# Tuning a nanobody against a Lactiplantibacillus prophage protein

A phenylalanine on one strand of the target, a prophage protein from Lactiplantibacillus, is the landmark of this site: side chains from the nanobody's CDR1 and CDR2 loops gather around its ring.

Target sequence: MSKLPQILYFWNEDNELDHSEFFMTDDELPNPLPGNATPVAPTNGLYEPITWDGTTWNGTDKDEWLAAHPVPVPEPSEQDKTNAALMLQIAQNKTAQDQFNAQAMLAIAAQNGGTN

Starting nanobody: QVQLQESGGGLVQAGGSLRLSCVASGRTSDIDLMVWFRQAPGKERKFVAAISKRRTEYAESVKGRFTISRDNAKNTVHLQMNSLKPEDTAVYYCHSRPFRGPDEYWGKGTQVTVSS

The predicted pose of the binder on its target:
């Protein structure tokens, strides 16, 4: 009995992490493994529910989780204001690119007789 | 990060009792598996008892004499050791694995000495 415990992680019928079971010897894991279990540990910091995709554990999207667990909204920080400004700049750059692409497509269509 | 601290060791006569405690601190919300190991001088570390949310397990050599229990409100696991024998003399270590993540945590150990 000098071996470290081995752990299996089980998912439920929705593929969500449900529970774990420990096994005190390497040779005593079920073989074959149960169809709803893996020795792969979920990583730290995942938002619940945590789901098994056949290869790894995935957390719920942060924004989706926050919407389901509301807290009082603090005043925006200076970092929050800076992040919002950066997101706006990215959106403006995308709009400018889309406008350029649309103008190029119109120019091409005008050259080719205005197909549609 | 989780820190584990054992306490409750000491010198006791054969037939006596001791109660060990292991207090977990830090990021303890995911703690599920808590295990006691012991290591006698010059010997391999051996499993003693384990507890998870679902069950307990004991080494055969301590069944009926030792009882593992947990106080989730205090993040504490206890090992009640009754009918102690000189063979129980060892450093007792607390081990934990969180429900999430691959990390393994160890305490520094507490000495138990059982005199005949």
């Amino acid at each position: 009995m000098s071996k470290l415990p081995q752990i299996l992680y089980f998912w439920n019928e929705d593929n969500e992490l449900d529970h774990s079971e420990f096994f005190m010897t390497d040779d005593e894991l079920p073989n074959p493994l149960p169809g709803n279990a893996t020795p792969v540990a979920p990583t730290n910091g995942l938002y619940e529910p945590i789901t098994w995709d056949g290869t790894t554990w995935n957390g719920t999207d942060k924004d989706e989780w926050l919407a389901a667990h509301p807290v009082p909204v603090p005043e925006p920080s200076e970092q929050d204001k800076t992040n919002a400004a950066l997101m706006l700049q990215i959106a403006q750059n995308k709009t400018a690119q889309d406008q350029f692409n649309a103008q190029a497509m119109l120019a091409i269509a005008a050259q080719n007789g205005g197909t549609n | 990060q989780v820190q584990l601290q054992e306490s409750g060791g000491g010198l006791v006569q054969a037939g006596g009792s001791l109660r060990l405690s292991c207090v977990a601190s830090g990021r303890t919300s995911d703690i599920d598996l808590m295990v006691w190991f012991r290591q006698a001088p010059g010997k391999e570390r051996k499993f003693v008892a384990a507890i998870s949310k679902r069950r307990t397990e004991y080494a055969e050599s301590v069944k009926g004499r030792f009882t593992i229990s947990r106080d989730n409100a205090k993040n504490t696991v206890h090992l009640q050791m009754n009918s102690l024998k000189p063979e129980d003399t060892a450093v007792y270590y607390c081990h934990s694995r969180p429900f999430r993540g691959p990390d393994e945590y160890w305490g520094k150990g507490t000495q138990v000495t059982v005199s005949s």

That phenylalanine is target Phe22. Numbering runs sequentially along each chain, with no antibody scheme. Every structure and change in binding here is computed rather than measured. Substitutions are always in the nanobody, and each candidate is compared with the parent sequence, the best design so far.

## Candidate 1

Q: D32N alters CDR1 Asp32, which hydrogen-bonds to target Ser20. Is it an improvement over the parent sequence?

A: No, it is a predicted step backward. The model cannot place this candidate reliably, so no contacts explain why the neutral amide fares worse than the acid.

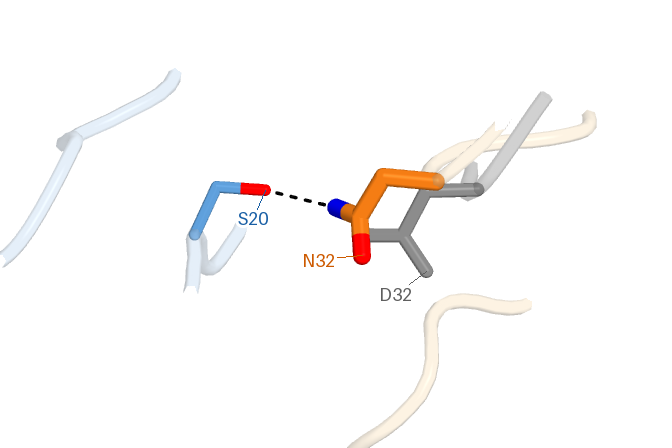
D32N beside target Ser20, with the old side chain gray, the new one orange and target residues blue. Only one of the repeated predictions is pictured each time, with dashes for its possible hydrogen bonds; the text follows the consensus of the predictions, so the two can differ.

## Candidate 2

Q: Nanobody Arg54 rests against target His19 and forms a salt bridge with Glu21. Nanobody Arg27 has no lasting contact, and Asp103 grazes target Asn44. Can I order R27Q, R54Q and D103S together without losing binding?

A: Yes, binding is predicted to hold steady. Gln54 lies against target Glu21, while Gln27 and Ser103 lack stable partners. The position 54 salt bridge and nanobody Asp32's bond to target Ser20 both vanish, suggesting neither is essential here.

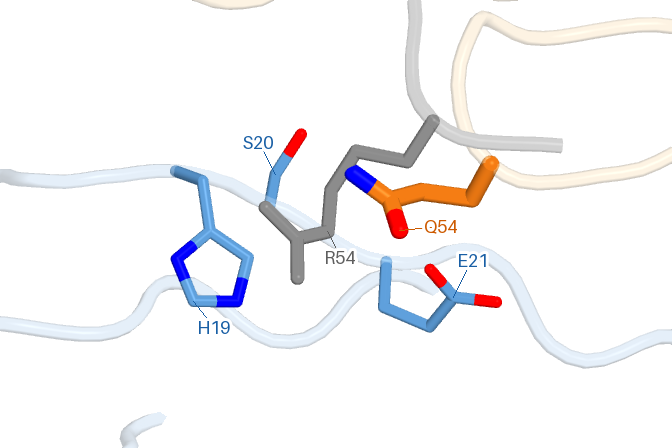
R54Q beside target His19, Ser20 and Glu21.

## Candidate 3

Q: L33W replaces a leucine nestled against target Pro5, Ile7 and Phe22, and R54P replaces the partner of target His19 and Glu21. Would you keep this candidate or drop it?

A: Drop it; predicted binding suffers. No dependable complex emerges. Tryptophan may be too bulky, or proline may distort CDR2, but the effects cannot be separated.

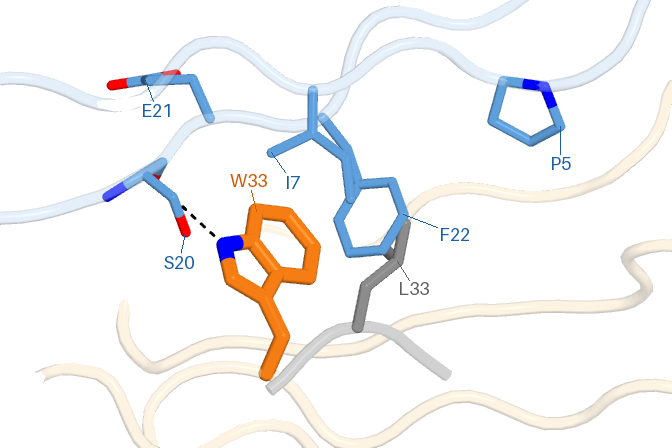
L33W among target Pro5, Ile7 and Phe22.

## Candidate 4

Q: Nanobody Asp30 has no stable contact, Asp32 bonds to target Ser20, and Asp103 brushes target Asn44. Are D30G, D32L and D103N together affinity-enhancing, affinity-reducing or neutral?

A: Affinity-reducing, by prediction. The binding geometry is uncertain, and so is the cause, although both candidates that replace Asp32 have lost ground.

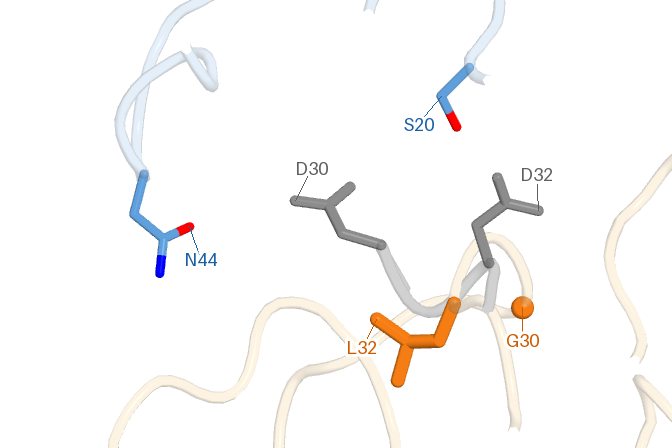
D32L and D30G overlaid on the parent's pose, with target Ser20 and Asn44.

## Candidate 5

Q: V35D changes a valine at the edge of target Pro5, and S52G changes a CDR2 serine lying against target Phe22. Does the pair improve on the parent sequence?

A: No, modelled binding slips. With no trustworthy placement to inspect, one can only suspect a charge in a hydrophobic spot or lost packing against the ring.

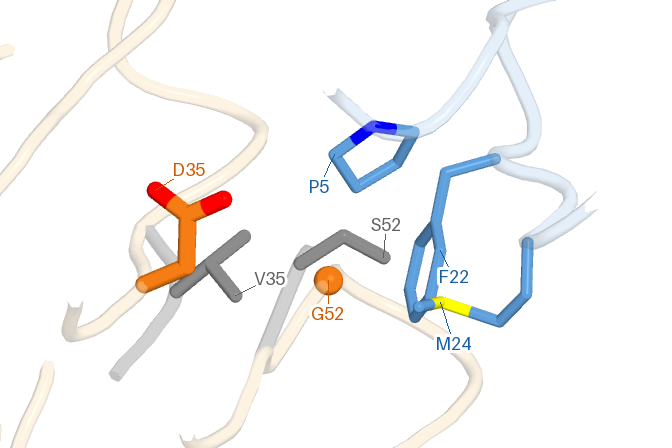
S52G and V35D with target Pro5, Phe22 and Met24.

## Candidate 6

Q: S29D alters a CDR1 serine with no regular partner, and E104Q alters a CDR3 glutamate that skims target Leu4. Can I order the pair without risking binding?

A: Yes, binding is expected to improve, and both substitutions carry forward. Their own contacts are unchanged, but nanobody Phe99 gains a backbone hydrogen bond to target Tyr9. Removing a negative charge from CDR3 may suit this acidic target, though neither substitution is tested alone.

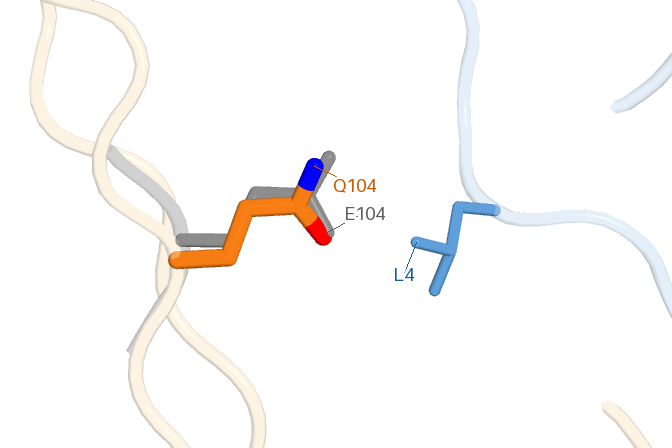
E104Q near target Leu4.

## Candidate 7

Q: E57D shortens a CDR2 glutamate that touches target Phe22 and sits near the like charge of target Glu28. Keep it or drop it?

A: Either way; predicted binding doesn't shift, and the parent sequence stays. Asp57 retains both the packing and the acidic neighbour, which probably explains the tie.

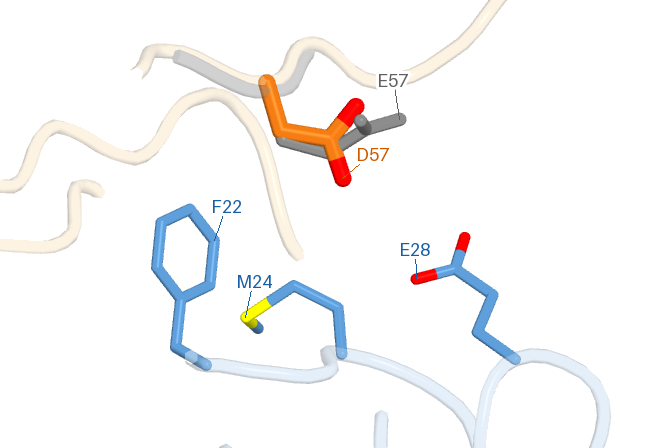
E57D with target Phe22, Met24 and Glu28.

## Candidate 8

Q: R54G removes the side chain that lies along target His19 and salt-bridges to Glu21. How would you classify its effect on affinity?

A: Strongly affinity-reducing in the model, which finds no settled binding mode. Since glutamine was tolerated earlier, lost packing or a looser loop seems likelier than lost charge alone.

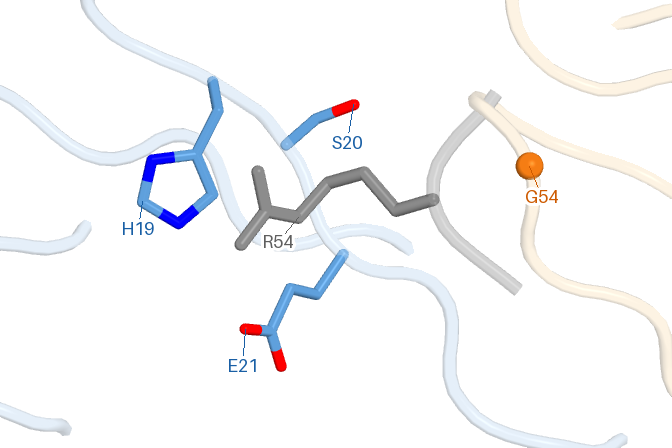
R54G beside target His19, Ser20 and Glu21.

## Candidate 9

Q: R54K puts a different positive residue in place of the arginine facing target His19 and Glu21. Is this an improvement?

A: No, it is predicted to be a large step backward. The complex is poorly defined. Positive charge is apparently not enough; the flat, hydrogen-bonding ends of arginine and glutamine may matter, though glutamine was tried in a different background.

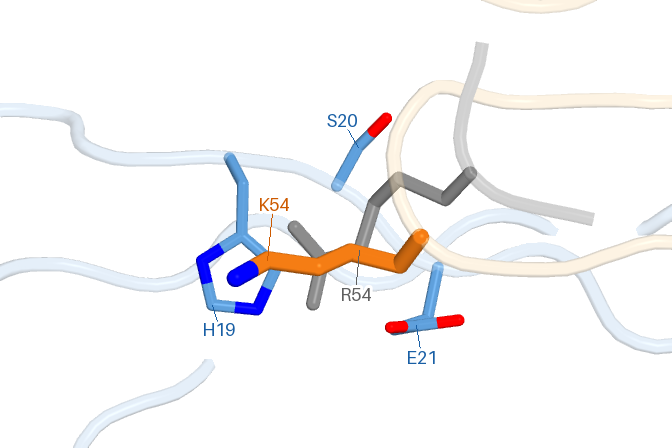
R54K beside target His19, Ser20 and Glu21.

## Candidate 10

Q: V35P replaces the valine that just reaches target Pro5. Can I order it without worrying about binding?

A: No, predicted binding drops sharply, and no reliable arrangement is found. So faint a contact hardly explains this. Val35 may instead support the nanobody's own sheet, which proline would disrupt.

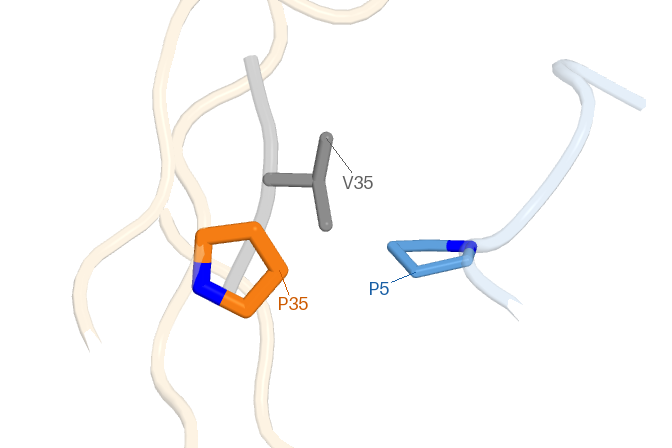
V35P near target Pro5.

## Candidate 11

Q: Nanobody Leu33 meets target Pro5 and Phe22, and Val35 grazes that proline. Nanobody Phe99 contacts target Tyr9, Leu17, His19 and Ser20. Would you keep or drop L33M, V35I and F99Y together?

A: Drop them; computed binding suffers badly. The candidate cannot be positioned with confidence. Each substitution is conservative, hinting at a tight fit somewhere, but none can be singled out.

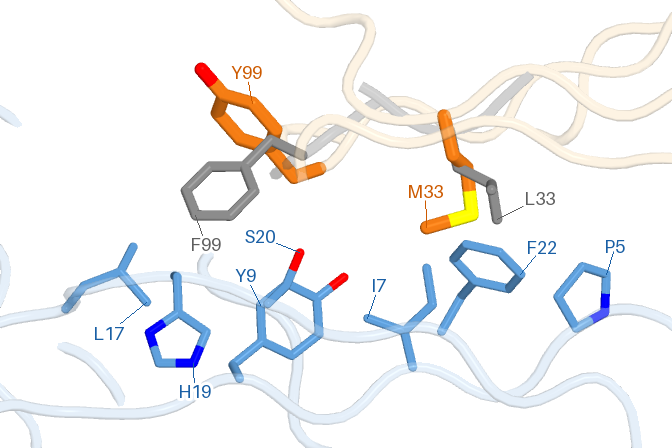
F99Y and L33M overlaid on the parent's pose, with target residues including Pro5, Tyr9, Leu17 and Phe22.

## Candidate 12

Q: Nanobody Lys53 has no steady partner, Glu57 touches target Phe22 near Glu28, and Gly101 shares a backbone hydrogen bond with target Pro42. How would you classify K53S, E57D and G101S together?

A: Affinity-enhancing, by prediction, and all three join the parent sequence. Ser53 stays free, and Asp57 keeps the ring contact. Ser101 leans on and hydrogen-bonds to target Asn44, which also bonds to nanobody Asp103. Nanobody Pro102 now meets target Thr43, and Arg100 settles against target Glu48.

In exchange, Arg100 releases target Pro42 and Leu46, and Phe99 loses its bond to target Tyr9. E57D alone was neutral, so a better polar match between CDR3 and the Asn44 loop is a plausible cause, though K53S may contribute.

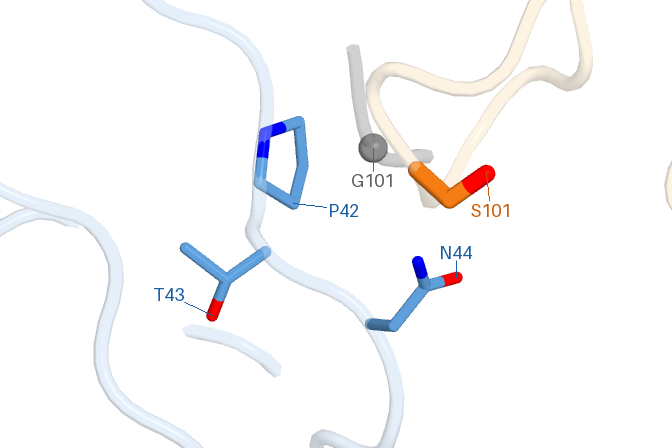
G101S with target Pro42, Thr43 and Asn44.

## Candidate 13

Q: R54F replaces the partner of target His19 and Glu21, while F99Y adds a hydroxyl to the ring against target Leu17, His19 and Ser20. Is the pair an improvement?

A: No, it is a major predicted setback. No credible complex is available to apportion blame. Position 54 may need its polar end, and position 99 may lack room for a hydroxyl.

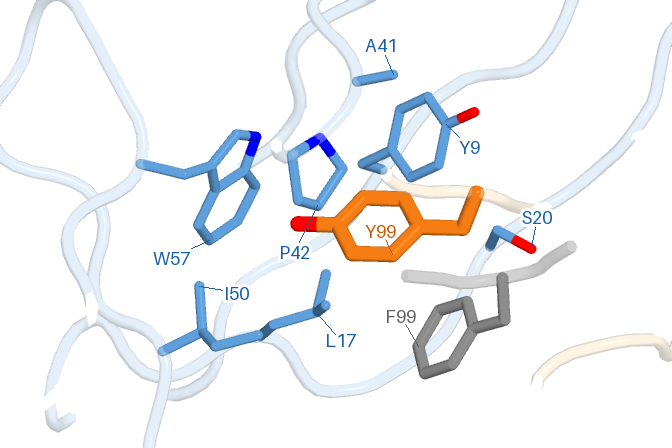
F99Y overlaid on the parent's pose, with target residues including Tyr9, Leu17 and Ser20.

## Candidate 14

Q: R54S replaces the arginine at target His19 and Glu21. R97I replaces one that bonds to the backbone of target Pro5 and rests on Ile7. Can I order this candidate without losing binding?

A: No, binding is expected to fall steeply. Its placement is unresolved. Neither replacement offers arginine's long polar reach, and either loss could be responsible.

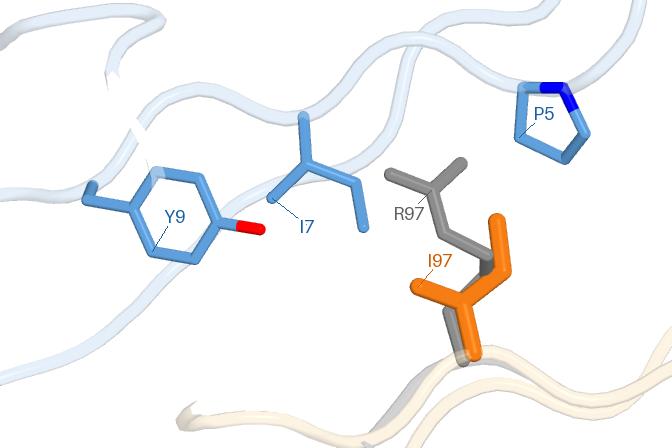
R97I with target Pro5, Ile7 and Tyr9.

## Candidate 15

Q: Nanobody Thr56 brushes target Phe22, Pro102 sits against target Thr43, and Gln104 skims target Leu4. Keep or drop the combination T56I, P102S and Q104E?

A: Drop it; predicted binding suffers greatly. Ile56 has no stable contact, yet Ser102's backbone bonds to target Pro42 and Asn44, Glu104 still grazes target Leu4, and nanobody Arg54 gains a bond to target His19. These contacts do not explain the fall. Lost proline rigidity or the restored negative charge might.

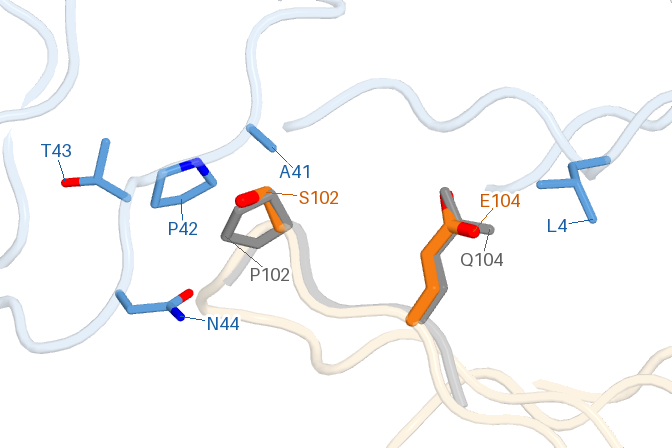
P102S and Q104E with target Leu4, Pro42, Thr43 and Asn44.

## Candidate 16

Q: M34T changes a CDR1 methionine that makes no consistent target contact. Is it affinity-enhancing, affinity-reducing or neutral?

A: Affinity-enhancing in the model, so it carries forward. Thr34 makes no steady contact either. The effect is presumably indirect, perhaps through the positioning of its neighbours Leu33 and Val35.

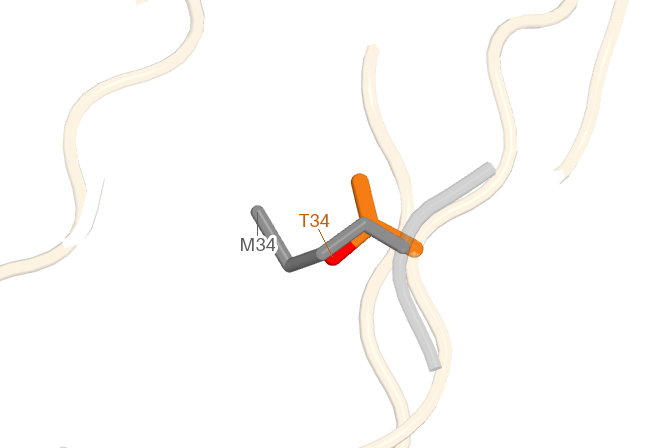
M34T, with no target residue close enough to draw.

## Candidate 17

Q: S52N enlarges the serine against target Phe22, and D103V replaces an aspartate bonded to target Asn44. Do they improve on the parent sequence?

A: No, they are a predicted step backward. Asn52 still meets the ring, but Val103 only grazes target Asn44. Nanobody Ser101 and Arg97 lose their bonds to target Asn44 and Pro5, respectively, although Asp32 regains its bond to target Ser20. A weakened CDR3 network is a likely cause, with S52N not excluded.

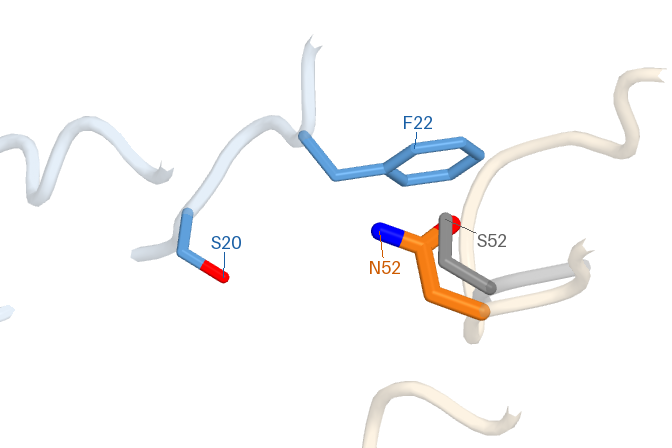
S52N beside target Ser20 and Phe22.

## What this target wants from a binder

The best design is candidate 16, which carries S29D, M34T, K53S, E57D, G101S and E104Q. It is predicted to bind far better than the start, with a confidently modelled interface.

Final nanobody: QVQLQESGGGLVQAGGSLRLSCVASGRTDDIDLTVWFRQAPGKERKFVAAISSRRTDYAESVKGRFTISRDNAKNTVHLQMNSLKPEDTAVYYCHSRPFRSPDQYWGKGTQVTVSS

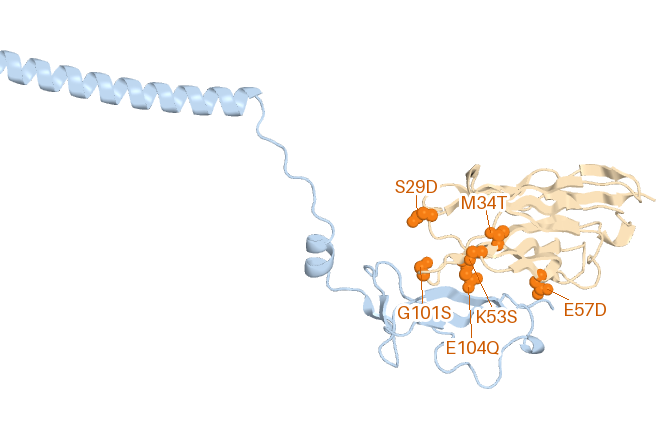
The final complex, with the target pale blue, the nanobody pale orange and side chains that differ from the start as orange spheres.

The predictions favor close packing around target Phe22, supplied by nanobody Leu33, Ala50, Ser52, Arg55 and Asp57, with either acid acceptable at 57. Nanobody Val35 and the framework aromatics Phe37, Phe47 and Trp106 cover the hydrophobic patch of target Leu4 and Met24, though those aromatics are never varied.

They also favor long polar side chains: nanobody Arg54 at target His19 and Glu21, Arg97 at target Pro5, and the untested Arg100 at target Glu48. The preferred CDR3 sets Phe99 against target Leu17, His19 and Ser20, holds Pro102 against target Thr43, and offers target Asn44 small hydrogen-bonding partners in Ser101 and Asp103. Away from direct contact, threonine is favored at nanobody position 34.

The clearest things to avoid in the nanobody are glycine or lysine at 54 and proline at 35, followed by replacing Asp32. Tyrosine at 99, valine at 103, glutamate at 104 and changes to Leu33 also look unfavorable, but that evidence comes only from combined substitutions.